Designing a minibinder for a cupin domain-containing protein from Alphaproteobacteria

Target sequence: MNLIRKFANEDLHYEYGLDGIRTFPWPGITPPFGGGYCIVRPGTDTLAHVNSPSDEDEMFIAIAGEAEVLLDGTSHRVKQGDIVMIPRGVDHFVRNDTAEPFHFYTIWWSGQDVAAYLAAEGQRAPVAA

Starting binder: DDYKFSDYELKIMQKIQDMMLIVFYYMLNGGGDLDDLREELEEIADDDDDDVLVEFMMQFVERMFS

Predicted complex (target, then binder):
């Protein structure tokens, strides 16, 4: 069991038109949500898509650089520090029209997966821990 | 240019990872006082630029639990 987690450049994986490192899972730590650090190469678009499963919400924060974020065809300029909500059912992609990489951290979760996890963990009514 | 993480980027990734663990443990404990959660996240956020990371995590928790 590995109780210490480290990120390495070798963990980068190209998917959805971006380079990414997923935070989860690792041994003993499998939350009902995902997260990843993402890098969009200069002059590129990520893959336009709608999240699957259909009840999966997503949100991200821009870490470095700036880009266009398209949400159901509407363009939004996003820069370091901005937070973007991507509700379920919304088609989305990032267009990096700059000469520098765009970095963001994203989190996604299925509403049913979260609810099922809380039920399975014996979510307590307000009773002293 | 090759995608090599800078020292700053590695620090941010580590802070985010620590914050995501705090959120996971908050969920395992059945939720609770959001002010307590914010205080825990703020202990990781030791730089003025990290305030938005705390806000990001708080918005995540509020939406996930809604």
């Amino acid at each position: 069991m590995n109780l210490i987690r480290k990120f390495a450049n070798e963990d980068l994986h190209y998917e959805y038109g971006l380079d990414g490192i997923r935070t989860f899972p690792w041994p003993g730590i499998t939350p009902p949500f995902g997260g990843g650090y993402c890098i969009v190469r200069p002059g590129t678009d990520t893959l336009a898509h709608v999240n699957s499963p259909s009840d999966e919400d997503e949100m991200f924060i821009a870490i470095a650089g700036e880009a266009e974020v398209l949400l159901d065809g509407t363009s939004h300029r996003v820069k370091q520090g901005d937070i973007v909500m991507i509700p379920r059912g919304v088609d989305h992609f990032v267009r990096n029209d700059t000469a520098e990489p765009f970095h963001f951290y994203t989190i996604w979760w299925s509403g049913q997966d979260v609810a099922a996890y809380l039920a399975a963990e014996g979510q307590r009514a307000p009773v002293a821990a | 240019d090759d995608y090599k993480f800078s020292d700053y980027e590695l620090k941010i990734m580590q802070k985010i990872q620590d914050m995501m663990l705090i959120v996971f443990y908050y969920m395992l404990n059945g939720g609770g006082d959001l002010d307590d959660l914010r205080e825990e996240l703020e202990e990781i956020a030791d730089d003025d630029d990290d305030d938005v990371l705390v806000e990001f995590m708080m918005q995540f928790v509020e939406r996930m639990f809604s």

All structures and binding changes here are computed predictions, and none has been measured.

The first candidate changes the binder by Phe24→Tyr + Met27→Glu + Glu55→Arg. In the first helix, Phe24 rests on target Ile29, Pro31, Phe33 and Tyr117, and Met27 on target Pro32, Phe33, Tyr117 and Leu118. Glu55, in the third helix, grazes target Ile83. Predicted affinity falls, so the starting design remains the incumbent. Tyr24 keeps only target Ile29 and Pro31, and the other two make little contact. Glu27 may be a poor match, putting a negative charge beside a greasy patch and target Glu121.

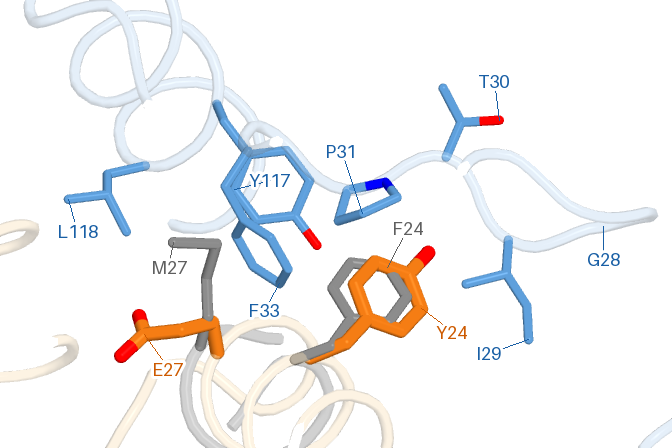
Phe24→Tyr and Met27→Glu near target Ile29, Pro31, Phe33 and Tyr117, with old side chains gray, new ones orange and target residues blue. The close-ups each come from a single predicted structure, whose polar contacts are dashed; the text follows the consensus of the predictions, so the two can differ.

Phe56→Met + Arg63→Ile + Met64→Gln alters the third helix. Phe56 sits against target Met59, Phe60, Ile61, Ile83 and Ile107, Arg63 against target Met85 and Trp109, and Met64 against target Phe33, Trp109 and Val114. Predicted affinity falls sharply, and no reliable pose emerges. Removing so much packing from a hydrophobic sheet is a plausible cause.

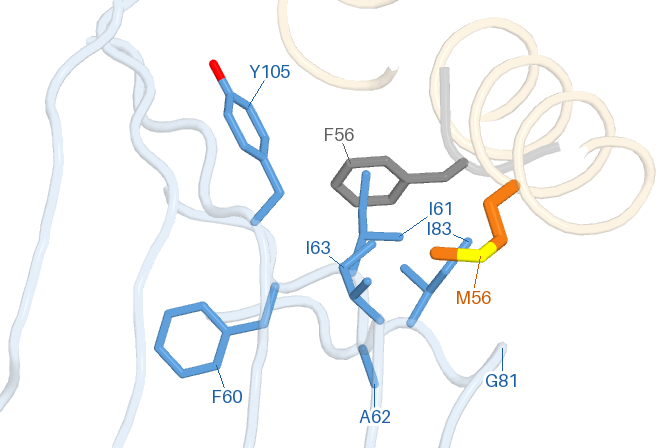
Phe56→Met beside target Phe60, Ile61 and Ile83.

Next comes Phe5→Tyr + Arg63→Tyr. Phe5, in the binder's opening loop, touches target Leu12, Ile21 and Ile39, while Arg63 spans target Met85 and Trp109. The result is a steep fall in predicted affinity. Tyr5 gains hydrogen bonds to target Asn9 and Asp19 but leaves Ile21, and Tyr63 holds only target Trp109. The new bonds evidently cannot offset the cost, which could come from either site.

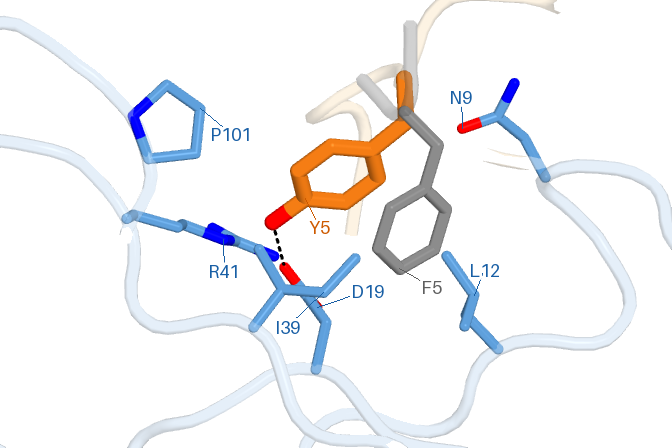
Phe5→Tyr near target Asn9, Leu12 and Asp19, with the old binder laid onto the new pose.

Leu28→Ser + Met64→Val shrinks two side chains. Leu28 leans on target Tyr117 and Glu121, and Met64 on target Phe33, Trp109 and Val114. Predicted affinity holds about level, and the incumbent stays. Ser28 only brushes the target, and Val64 retains just target Trp109, suggesting that the lost contacts are peripheral.

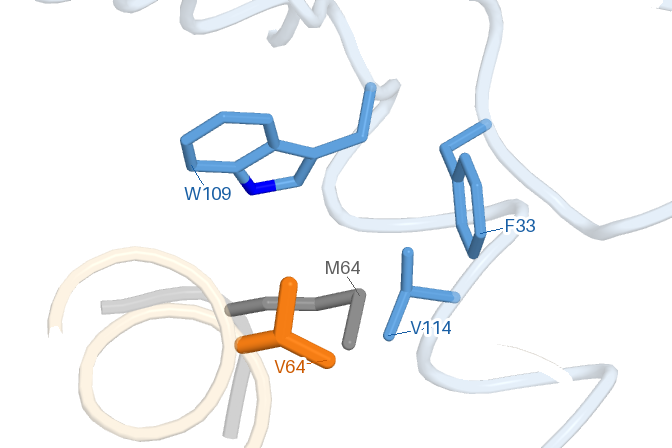
Phe5's fellow interface residue Met64 changed to Val, near target Phe33, Trp109 and Val114.

In Phe5→Thr + Phe24→Trp + Leu28→Tyr, the old residues cover, respectively, the target's Leu12 patch, its Ile29 to Phe33 loop and its Tyr117 helix. Predicted affinity barely moves, and nothing is kept. Thr5 trades hydrophobic packing for hydrogen bonds to target Asn9, Trp24 holds target Ile29 and Pro31, and Tyr28 scarcely makes contact. Position 5 apparently can do without a ring.

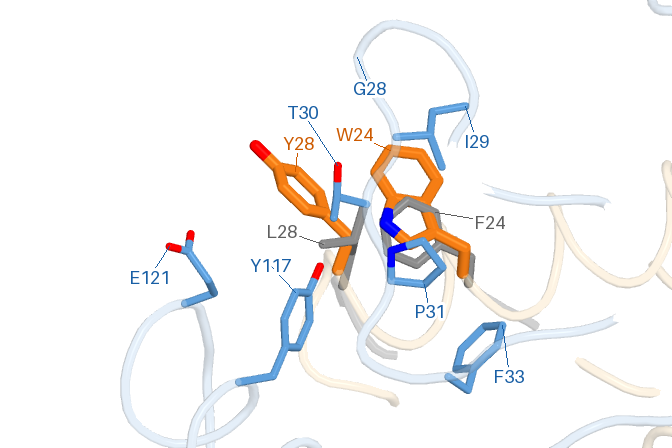
Phe24→Trp and Leu28→Tyr near target Ile29, Pro31, Tyr117 and Glu121.

Gln59→Val + Met64→Trp replaces a glutamine that skims target Met59 and Ile83, and the methionine beside target Trp109. Predicted affinity falls. Val59 settles on target Met59, and Trp64 adds target Pro32 to the old contacts, but binder Met27 loses that proline and binder Gln17 loses its hydrogen bond to the backbone of target Arg5. The bulky indole may be crowding the first helix.

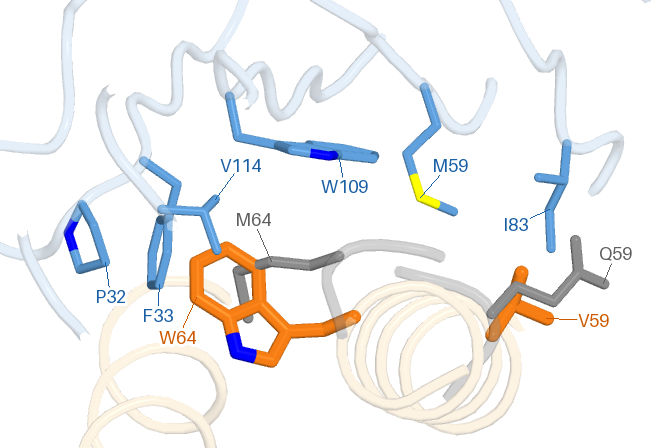
Met64→Trp and Gln59→Val near target Pro32, Phe33, Met59 and Trp109.

The following candidate is Tyr3→Asn + Phe24→Met + Phe56→Met. Tyr3 lies on target Leu12, Asp19, Ile39 and Pro101, Phe24 on the loop around target Pro31, and Phe56 on the sheet around target Ile61. Down goes predicted affinity, by a wide margin, with no dependable pose. Phe56→Met has now figured in two collapses, though losing three rings together obscures its share.

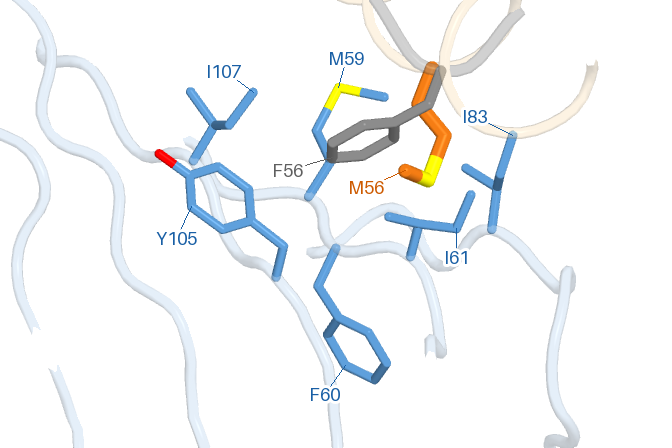
Phe56→Met near target Met59, Ile61 and Ile83, with the variant laid onto the earlier design's pose.

With Glu9→Ser + Met27→Tyr + Gln59→Ile, the residues replaced are a hydrogen-bond partner of target His103, the methionine against target Phe33 and a light contact with target Met59. Predicted affinity is essentially unchanged, leaving the incumbent in place. Ser9 meets target Tyr37, Ile59 rests on target Met59, and Tyr27 finds no lasting partner. Met27's packing looks dispensable, so any harm from Glu27 earlier more likely came from its charge.

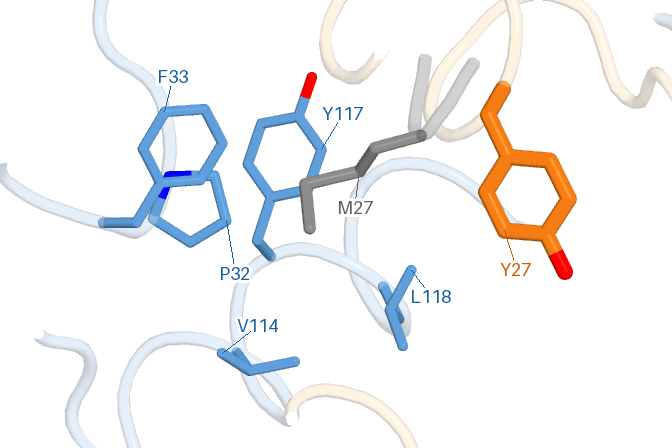
Met27→Tyr near target Pro32, Phe33 and Tyr117.

Tyr3→Trp + Phe60→Asp changes the ring beside target Leu12 and the one nestled among target Phe33, Ile107 and Trp109. Predicted affinity falls heavily, and the binder has no credible placement. Aspartate is the likelier cause, since burying a charge among hydrophobic side chains is costly.

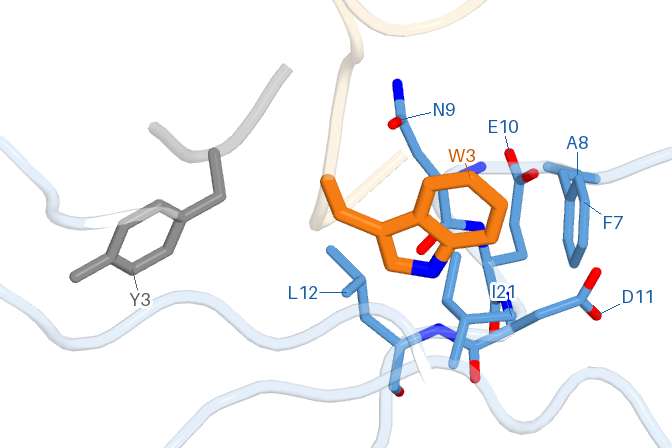
Tyr3→Trp near target Phe7, Asn9 and Leu12, with the variant laid onto the earlier design's pose.

Lys4→Asn + Phe60→Met pairs a loop residue that grazes target Asn9 with that same ring beside target Phe33. A large fall in predicted affinity follows. Asn4 now lies against target Asn9, while Met60 keeps target Ile107 and Trp109 but loses Phe33. Unless the loop mutation is responsible, hydrophobicity alone is insufficient at position 60, and the ring's shape matters.

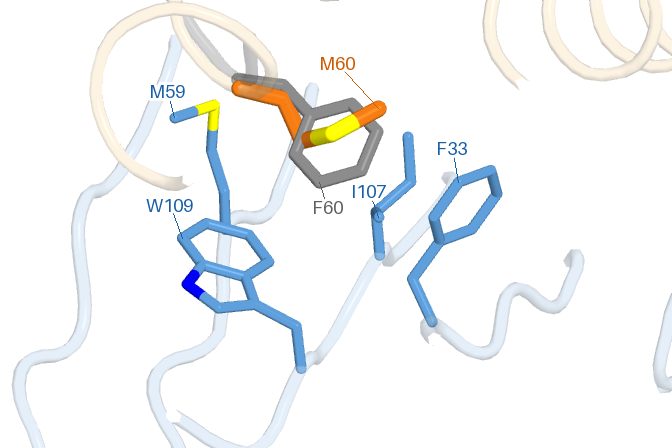
Phe60→Met near target Phe33, Ile107 and Trp109.

Gln14→Glu + Ile16→Phe + Met27→Tyr lies entirely in the first helix. Gln14 brushes target Arg5, Ile16 sits on target Tyr105, and Met27 adjoins target Phe33. Predicted affinity falls drastically, without a trustworthy pose. Tyr27 was tolerated before, so suspicion shifts to the others, particularly Phe16, which may not fit isoleucine's space.

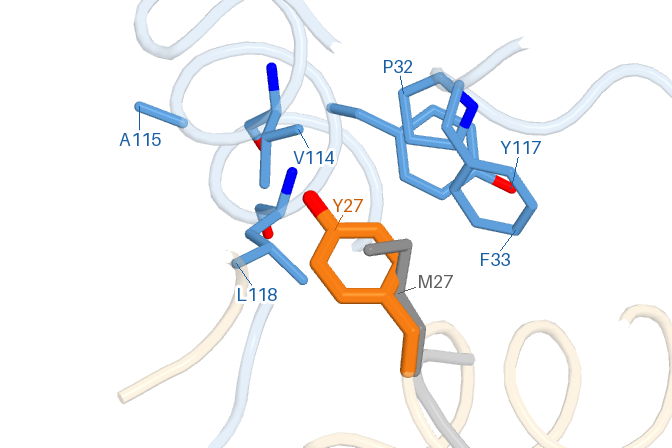
Met27→Tyr near target Pro32, Phe33 and Leu118, with the variant laid onto the earlier design's pose.

Phe60→Tyr + Met64→Glu changes neighbors a helical turn apart, both touching target Phe33 and Trp109. This brings a severe fall in predicted affinity, and the pose becomes uncertain. A hydroxyl and a carboxylate would both be hard to satisfy on this nonpolar surface, and either could be responsible.

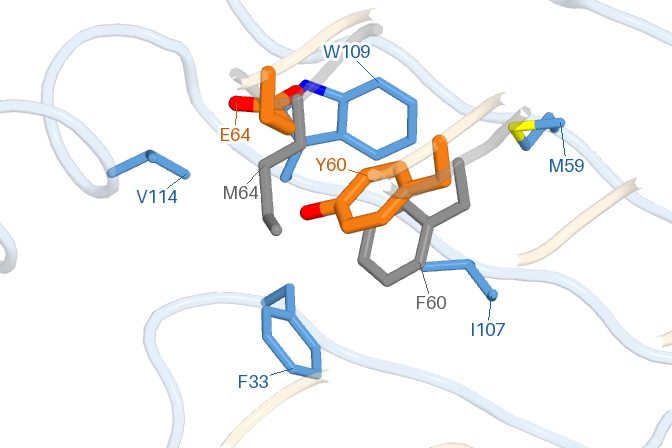
Phe60→Tyr and Met64→Glu near target Phe33 and Trp109, with the variant laid onto the earlier design's pose.

Then comes Gln17→Asp + Met27→Leu + Val52→Gln. Gln17 touches target Phe7 and bonds to the backbone of target Arg5, Met27 borders target Phe33, and Val52 contacts target Ile61. Predicted affinity stays much the same, as does the incumbent. Asp17 forms a salt bridge with target Arg5, Gln52 bonds to the backbone of target Gly81, and Leu27 makes only faint contact. The polar gains may simply balance the lost packing.

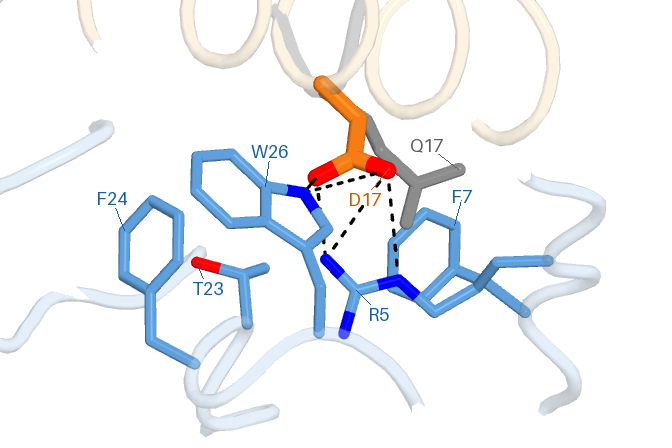
Gln17→Asp near target Arg5, Phe7 and Trp26.

Phe5→Met + Phe24→Tyr revisits the ring on target Leu12, Ile21 and Ile39 and the ring on the target's Pro31 loop. Predicted affinity rises, and this candidate becomes the incumbent. Met5 fits against target Asn9, Leu12 and Tyr37, with its backbone hydrogen-bonded to Asn9, while Tyr24 again holds target Ile29 and Pro31. Tyr5 and Thr5 made that backbone bond too, so flexible hydrophobic packing is the better explanation, though neither mutation was tested alone.

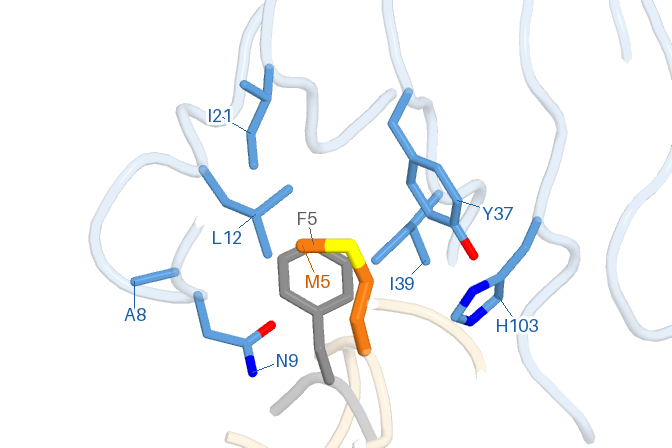
Phe5→Met near target Asn9, Leu12 and Tyr37.

On this new background, Tyr24→Ile + Phe56→Trp + Arg63→Trp replaces contacts with target Ile29 and Pro31, the sheet around target Ile61, and target Met85 and Trp109, respectively. Predicted affinity falls a long way. Ile24 and Trp63 both widen their contacts, but Trp56 shifts toward target Ile63 and Gly81, leaving target Met59, Phe60 and Ile107. Extra contact elsewhere seems no substitute for a well-seated ring at 56.

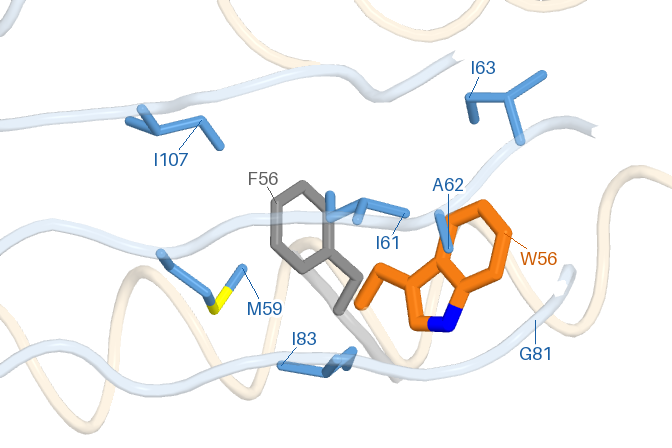
Phe56→Trp near target Met59, Ile61, Ile63 and Gly81.

Met13→Leu + Gln17→Val + Asp49→Leu follows. In the incumbent, Met13 touches target Phe7, Ile21 and Tyr37, Gln17 lies on target Phe7 and Trp26 and bonds to Thr23, and Asp49 has no regular partner. Predicted affinity rises, and all three mutations are carried forward. Leu13 exchanges target Ile21 for Tyr105, Val17 nestles against target Phe7, Thr23 and Trp26, and Leu49 just grazes target Gln80. Binder Tyr24 also gains a hydrogen bond to the backbone of target Thr30. Compact nonpolar side chains probably suit this aromatic surface, but the credit cannot be divided.

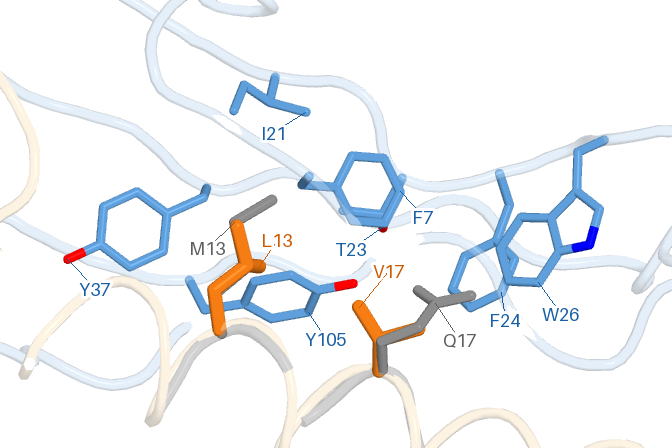
Gln17→Val and Met13→Leu near target Phe7, Trp26, Tyr37 and Tyr105.

Glu9→Asp + Phe65→Gln alters the residues resting on target His103 and Leu118, respectively. Predicted affinity shows no real change, so the incumbent stands. Asp9 only skims target Tyr37 and His103, and Gln65 has no stable contact, suggesting that neither original interaction contributes much.

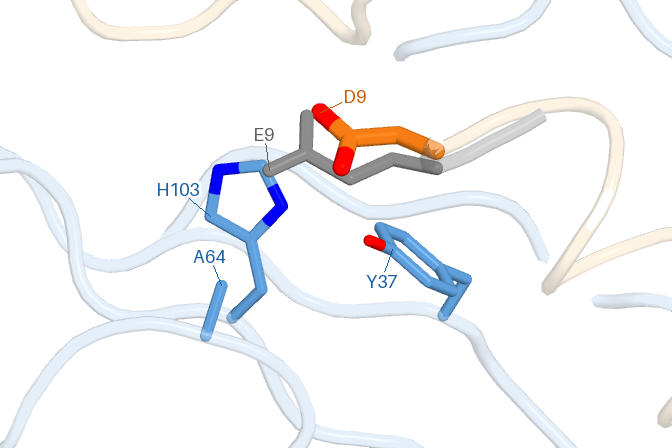
Glu9→Asp near target Tyr37 and His103.

The best design overall carries Phe5→Met + Met13→Leu + Gln17→Val + Phe24→Tyr + Asp49→Leu. It has higher predicted affinity than the start and a confidently modelled interface.

Final binder: DDYKMSDYELKILQKIVDMMLIVYYYMLNGGGDLDDLREELEEIADDDLDDVLVEFMMQFVERMFS

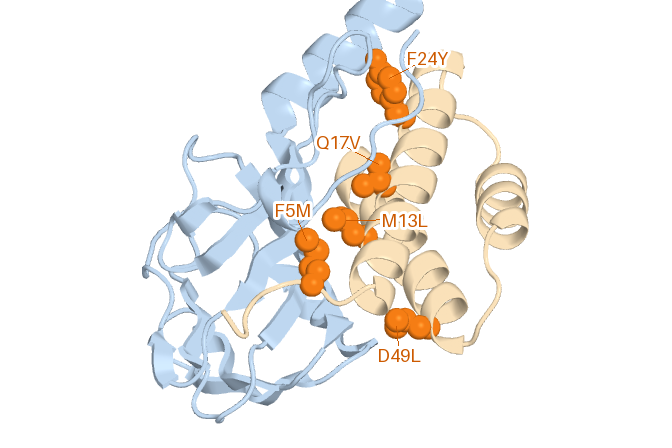
The final complex, with the target pale blue, the binder pale orange and side chains that differ from the start as orange spheres.

The predictions favor a mostly hydrophobic interface anchored by the binder's third helix. Keep Phe56 on the sheet around target Ile61, Phe60 among target Phe33, Ile107 and Trp109, and Arg63 across target Met85 and Trp109. Every candidate replacing one of these fell sharply in predicted affinity, although always with other mutations present. Binder position 64 appears to suit a modest nonpolar side chain such as methionine or valine.

Along the rest of the binder, the predictions favor flexible Met5 near target Leu12, compact aliphatic residues at 13, 16 and 17 against the target's aromatics, and a ring at 24, with tyrosine able to bond to the backbone of target Thr30. Binder Met20 and Leu21, never varied, complete that nonpolar face. Positions 9, 28 and 65 look permissive, as does 27 if uncharged. They argue against polar groups at 60 and 64, extra bulk at 16, 56 and 64, and assuming that an added hydrogen bond or salt bridge will raise predicted affinity.